Researcher: The target is a hypervirulence associated protein TUDOR domain-containing protein from Alphaproteobacteria: MSKTYNKGTTVEWEWGNGTAKGEVQESFTEEVERQIDGNSVKRNADQDNPAYMIEQSDGSRVLKSHSELRKA

The starting design is an 86-residue minibinder: SNPSLAGLLYSDLILFIFESGGPGGQDMIKATLRYIVKNESKREALSILREAERRVQRMVDKDPGRTDYEDLLVLVRFYINKAKAK

Computed backbone of the complex, before any changes:
């Protein structure tokens, strides 16, 4: 509950043997499922580990849990 | 049927970069995917990208706890949609 990233925050996460980054667009504190470019992407979420829709500079989007992220 | 040689080669390159590319790996994969969409015909770009999609889908199926594999699958599908729109 007290550890959500605000819309507009740049975050990063592990990706392959490197990192990726993007900007938070929306947060969720309950299980979320979204269609992203024809893919059904689902994440568990709760107040202790929210999920986020994140947009990258090329317009691509990912759905990540709070525990996967750090502030960039 | 058999994937094209181009599809096999690009898929190998994408997966090599994913596993070995380090801090710039995602940018290199995005550049590769953009190159395919820009420089191949619509039909050939889709053939290449569908082969990459099949290979990454197998990775997701084999190791569903690896959310970065899911991210790669979604990324490949993002560029499939760009190719469909060209």
């Amino acid at each position: 509950m007290s550890k959500t990233y605000n819309k507009g925050t740049t975050v990063e996460w592990e990706w392959g043997n490197g990192t990726a980054k993007g900007e938070v667009q929306e947060s969720f504190t309950e299980e979320v499922e979204r269609q992203i470019d024809g893919n059904s992407v689902k994440r568990n979420a709760d107040q202790d580990n929210p999920a986020y829709m994140i947009e990258q500079s090329d317009g691509s989007r990912v759905l990540k849990s709070h525990s996967e992220l750090r502030k960039a | 049927s058999n994937p094209s040689l181009a599809g096999l080669l690009y898929s190998d390159l994408i997966l090599f970069i994913f596993e070995s590319g380090g801090p710039g790996g995602q940018d290199m994969i995005k550049a590769t995917l953009r190159y395919i969409v820009k420089n191949e015909s619509k039909r050939e770009a889709l053939s290449i990208l569908r082969e990459a999609e099949r290979r990454v889908q197998r990775m997701v199926d084999k190791d569903p706890g690896r959310t970065d594999y899911e991210d790669l699958l979604v990324l490949v599908r993002f560029y499939i949609n760009k190719a469909k729109a060209k």

Where do they meet?

Modeller: Around the target's W15, which is contacted by the binder's F18 in helix 1, Q26 and I29 in helix 2, and D68, L72 and L75 in helix 4. Helix 4 also reaches target I36, D37 and N39, while target R43, D58 and K64 form salt bridges with the binder. All structures and outcomes here are computed, with a structure prediction rather than an experiment deciding each comparison.

Researcher: The first round pairs L75→R with F78→S. What happens?

Modeller: Both sit in helix 4, where L75 rests against target W15 and F78 covers target D37, G59 and S60. The pair ranks about level with the start, which remains the current lead. R75 makes a hydrogen bond to target Q56 and a salt bridge with D58, while S78 keeps only target D37. Binder K30 and Y79 lose their hydrogen bonds to target Q56 and D58, respectively, so the gains may simply offset the losses.

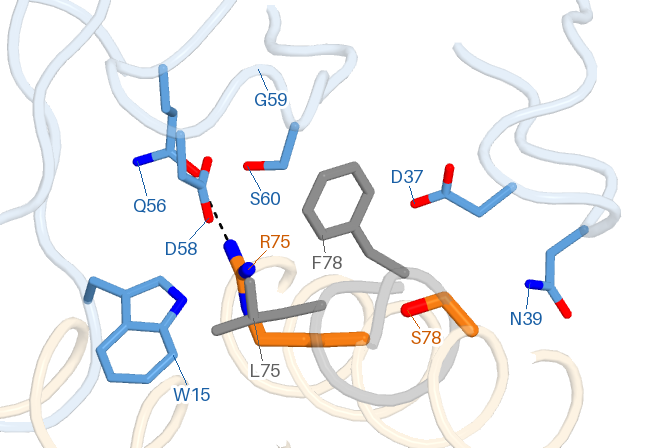
L75→R and F78→S near target W15, D37, Q56 and D58, with old side chains gray, new ones orange and target residues blue. Here and below, any dashes link polar atoms that lie close in one sampled model; the discussion ignores those that don't recur across predictions.

Researcher: What about I29→K?

Modeller: I29, in helix 2, lies against target W15. Predicted affinity falls sharply, and the mutation is dropped. The variant has no reliably predicted pose, so its contacts can't be read. Placing a charge in a hydrophobic contact is a plausible cause.

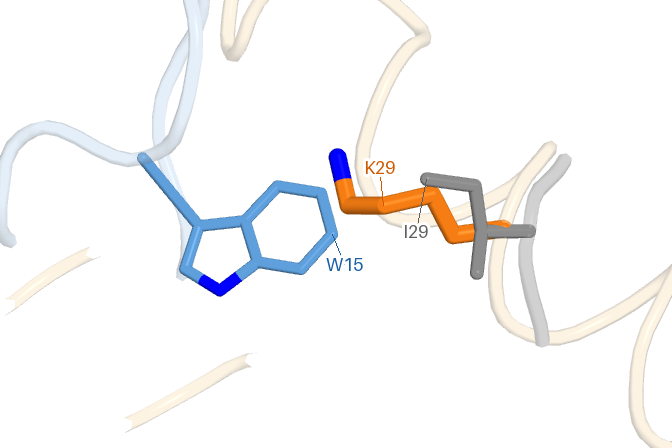
I29→K beside target W15, with the variant laid onto the earlier design's pose.

Researcher: And I29→V?

Modeller: This shortens the same isoleucine against target W15 by one carbon. It scores far above the start and becomes the current lead. V29 still touches W15. Binder K30 gains a hydrogen bond to target S60, and binder T67 packs against target E68. Meanwhile, binder R77 loses its hydrogen bond to target N39, and F78 leaves target G59 and S60. A smaller hydrophobic side chain may let the helices settle more comfortably around the tryptophan.

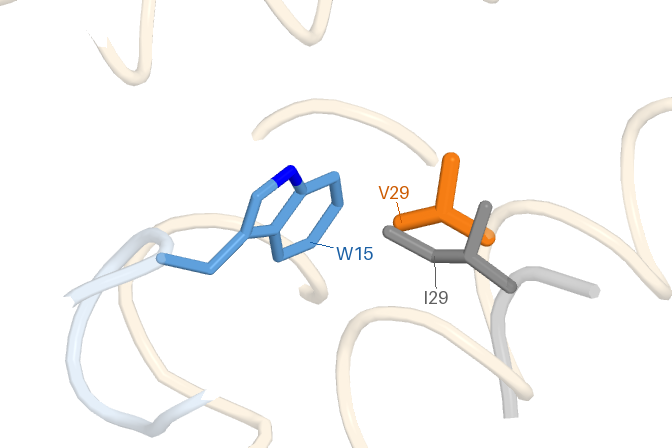
I29→V beside target W15.

Researcher: With V29 in place, what does Q26→I do?

Modeller: Q26, in helix 2, touches target W15 and hydrogen-bonds to target Q56. The variant ranks worse than the current lead. I26 contacts target W15 and A20 but cannot make that bond, and binder K30 loses its bond to target S60. Despite some added contacts along helix 4, a branched, nonpolar side chain may suit this partly polar spot poorly.

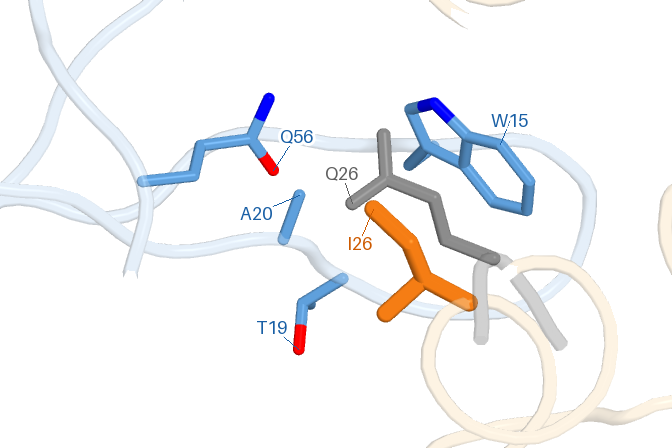
Q26→I among target W15, T19, A20 and Q56.

Researcher: How does P23→A fare?

Modeller: P23, in the loop before helix 2, only grazes target G18 and T19. Predicted affinity is essentially unchanged, and proline stays. Alanine brushes the same residues, suggesting that the proline ring adds little here.

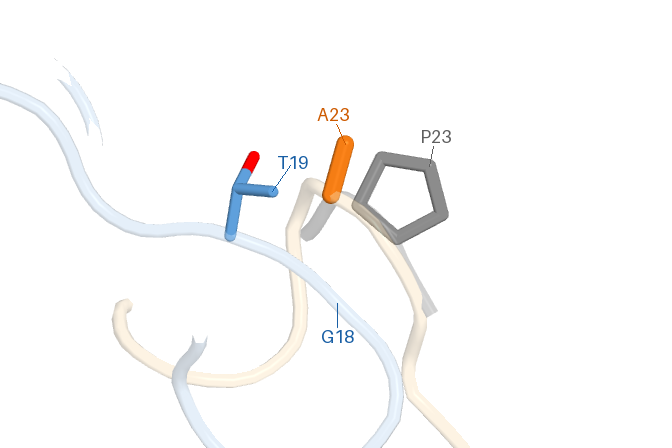
P23→A near target G18 and T19.

Researcher: What comes of Q26→N together with E53→K?

Modeller: Q26 contacts target W15 and Q56, whereas E53, in helix 3, has no consistent target partner. This is a much poorer predicted binder, and the pair is set aside. N26 lies against target W15 and A20 without the Q56 bond, and K53 also lacks a steady contact. The shorter amide, the charge reversal or their combination could be responsible; this round cannot separate them.

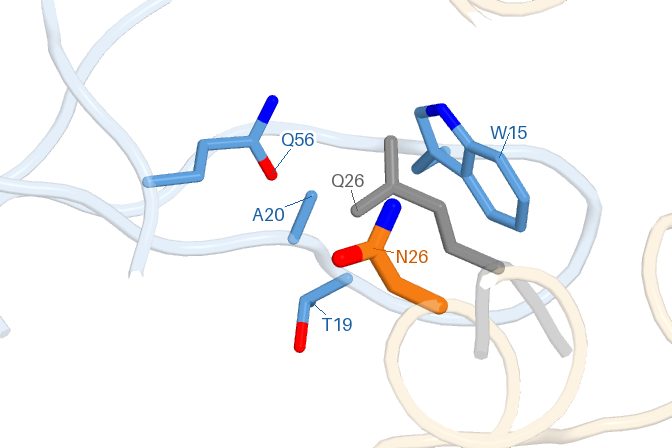
Q26→N among target W15, T19, A20 and Q56.

Researcher: And R66→Y?

Modeller: R66 sits in the loop before helix 4, just brushing target G16. The variant scores far below the current lead. Y66 finds no lasting contact, and its binder neighbours lose hydrogen bonds: T67 to target K64, and D68 to the backbone of target G16. Although helix 4 gains packing farther along, the tyrosine may disturb how its beginning is seated.

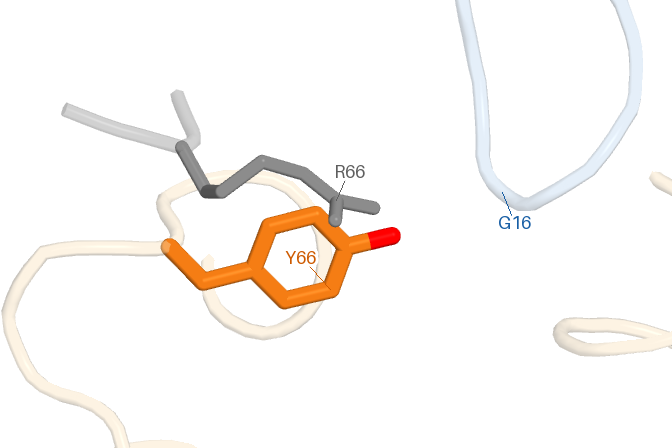
R66→Y near target G16.

Researcher: What happens with K30→N?

Modeller: From helix 2, K30 forms hydrogen bonds to target Q56 and S60 and a salt bridge with D58. Predicted affinity falls, so lysine stays. N30 holds none of those contacts, probably because asparagine has neither the reach nor the positive charge.

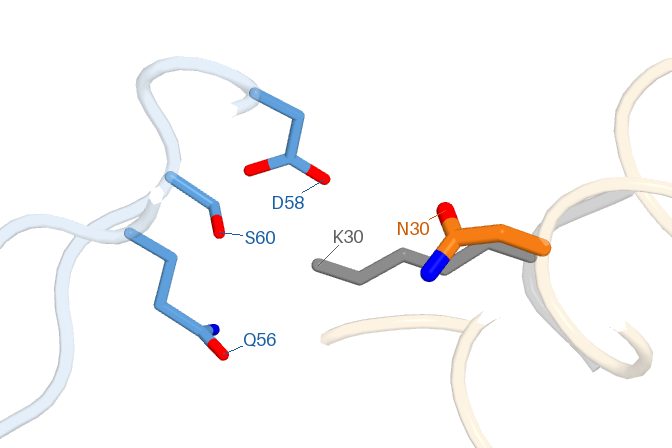
K30→N with target Q56, D58 and S60.

Researcher: How about E19→K?

Modeller: E19, in helix 1, makes only glancing contact with target N17. The variant ranks about the same and is not carried forward. K19 touches N17 just as lightly, so the charge here seems to matter little.

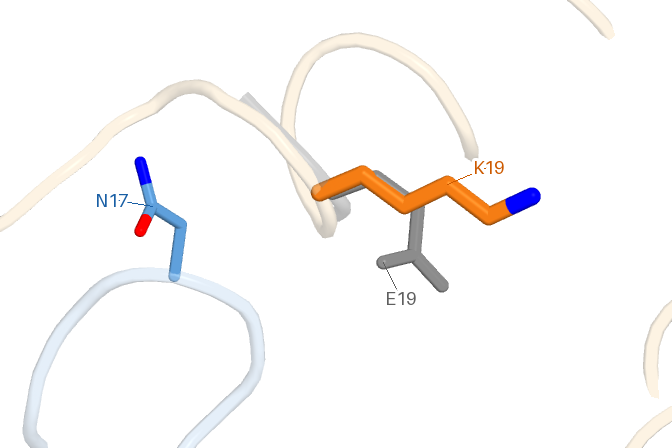
E19→K near target N17.

Researcher: And next door, F18→H?

Modeller: F18 lies over target W15 and G16, with a backbone-to-backbone hydrogen bond to N17. Histidine scores below the current lead. It keeps all those contacts, and binder E19 adds a backbone bond to target N17, so the contacts alone don't explain the drop. The smaller, more polar ring may be a weaker partner for tryptophan.

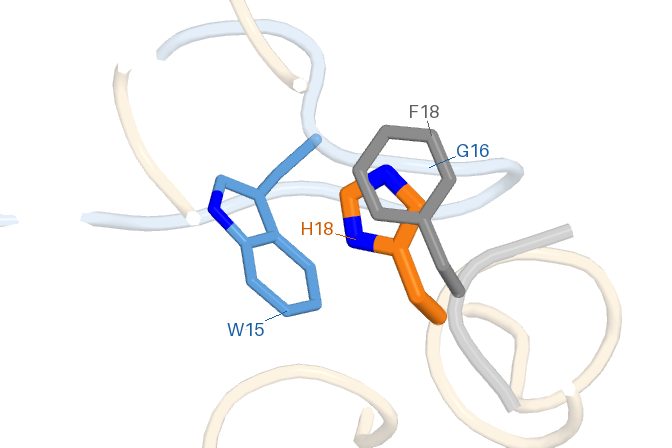
F18→H beside target W15 and G16.

Researcher: What does F78→Q do?

Modeller: In the current lead, F78 in helix 4 rests on target D37. Predicted affinity holds roughly steady, and phenylalanine is retained. Q78 keeps that contact, though binder T67 loses its hydrogen bond to target K64 and binder E70 its salt bridge with target R43. An aromatic ring appears dispensable at this position.

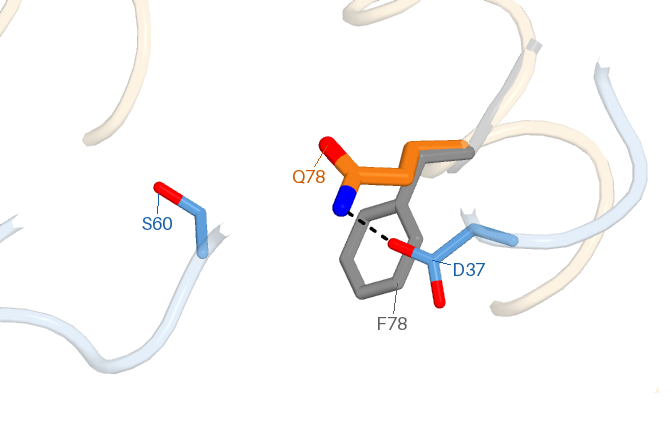
F78→Q near target D37 and S60.

Researcher: Suppose G22→L comes with Q26→T?

Modeller: The backbone of loop residue G22 hydrogen-bonds to target N17, while Q26 meets target W15 and Q56. Together the mutations make a poorer predicted binder, and neither is kept. L22 has no stable contact, T26 retains only target W15, and binder L72 comes off that tryptophan. Leucine may restrict a turn that glycine allows, or branched threonine may sit badly in the helix, but neither effect is isolated.

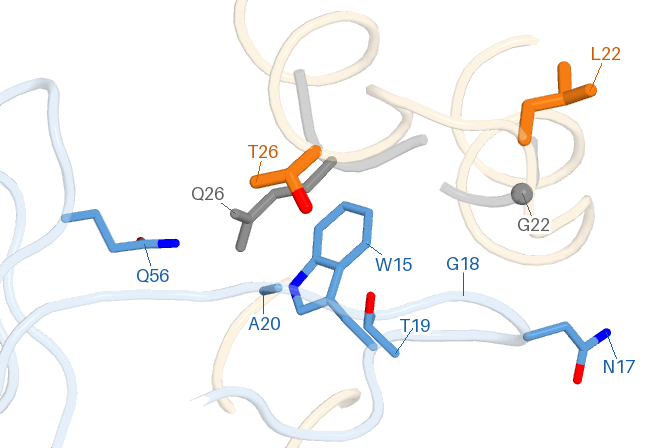
G22→L and Q26→T near target W15, N17, A20 and Q56.

Researcher: What about Q26→Y alone?

Modeller: This puts a large ring where glutamine touches target W15 and bonds to Q56. It ranks far worse than the current lead. Y26 packs against target W15, A20 and Q56 and keeps the hydrogen bond, but binder K30 loses its links to target Q56, D58 and S60. The ring seems to gain its contacts by crowding out the lysine.

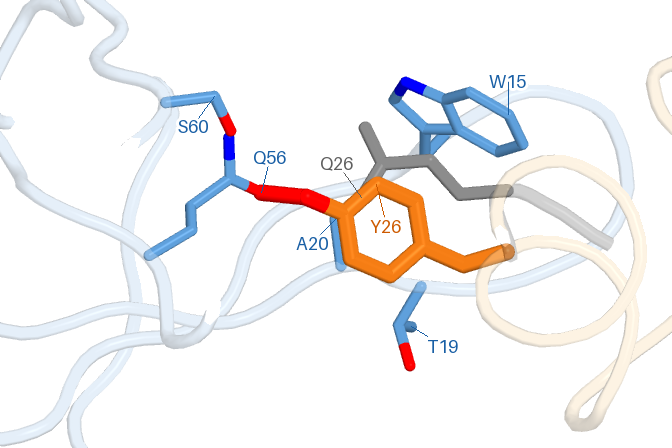
Q26→Y among target W15, A20, Q56 and S60.

Researcher: And F18→L with Q26→V?

Modeller: Both original residues touch target W15; F18 also meets target G16 and N17, and Q26 bonds to target Q56. Predicted affinity falls steeply, leaving the current lead in place. L18 preserves phenylalanine's contacts, while V26 touches target W15 and A20 without the Q56 bond. Losing the aromatic ring and losing the polar amide could both contribute, in unknown shares.

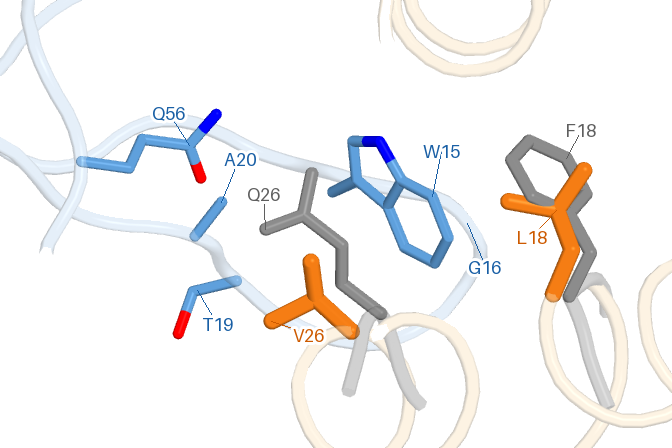
F18→L and Q26→V around target W15, G16, A20 and Q56.

Researcher: How do T67→I and E70→F fare together?

Modeller: In helix 4, T67 hydrogen-bonds to target K64 and E68, and E70 forms a salt bridge with target R43. The pair scores below the current lead. I67 still rests against target E68 but makes neither hydrogen bond, and F70 merely skims target V41. Nonpolar side chains probably suit this charged patch poorly, though either mutation could dominate.

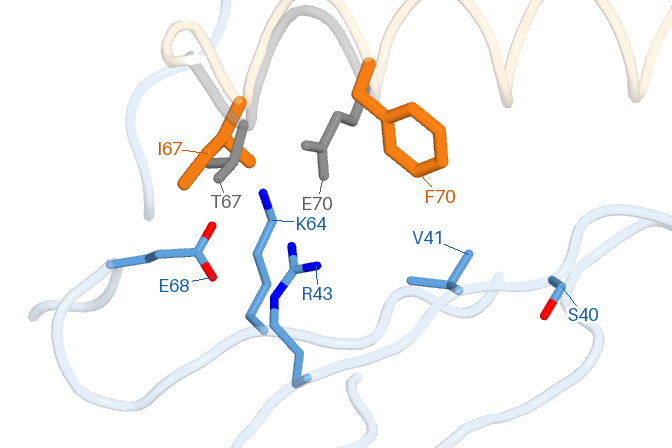
T67→I and E70→F near target V41, R43, K64 and E68.

Researcher: What about Q26→N with R77→S?

Modeller: Q26 contacts target W15 and Q56, and R77, in helix 4, leans on target N39. Predicted affinity rises greatly, making this the current lead. N26 packs against target W15 and A20, while S77 touches target D37 and hydrogen-bonds to N39. Binder E70 and D71 gain packing with target V41 and V62, respectively, though binder K30 loses its salt bridge with target D58 and its bond to S60.

Small serine may let helix 4 sit closer. Still, neither mutation appears alone, and Q26→N ranks far worse when paired with E53→K, so the credit belongs to this combination.

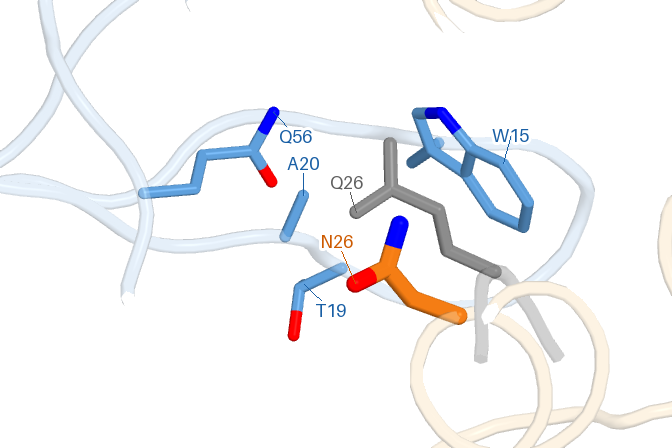
Q26→N with target W15, T19, A20 and Q56.

Researcher: Which design ranks best overall?

Modeller: The one carrying I29→V, Q26→N and R77→S, a far better predicted binder than the start, with a confidently modelled interface: SNPSLAGLLYSDLILFIFESGGPGGNDMVKATLRYIVKNESKREALSILREAERRVQRMVDKDPGRTDYEDLLVLVSFYINKAKAK

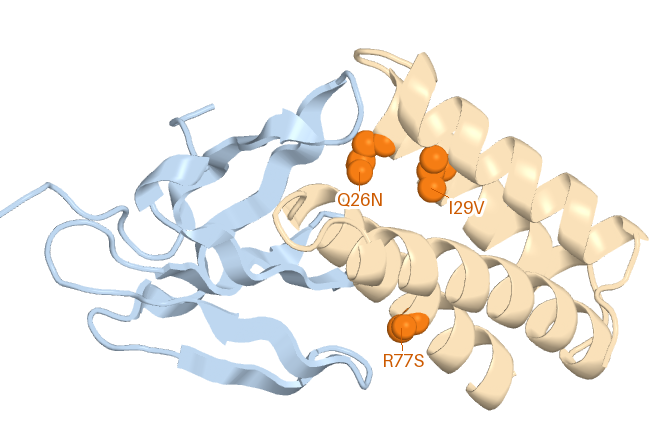
The whole final complex, with the target pale blue, the binder pale orange and side chains that differ from the start as orange spheres.

Researcher: So what does this target want from a binder?

Modeller: The predictions favor a close fit around target W15: aromatic F18, small hydrophobic V29 and L72 on the binder. At binder position 26 they favor an amide, either glutamine or asparagine paired with S77. Binder K30 supplies a long, positive side chain toward target Q56 and D58, and the backbone around binder G22 holds target N17.

Along helix 4, they favor polar T67 and acidic E70 and D71 facing the target's R43, K64 and E68 patch, with binder V74 against target I36 and N39. Binder positions 19, 23 and 78 tolerate the substitutions tried.

On the binder, they argue against lysine at 29, histidine at 18, asparagine at 30, bulky or branched side chains at 26, tyrosine at 66, and making 67 and 70 nonpolar together. An added contact is best judged alongside what its neighbours lose.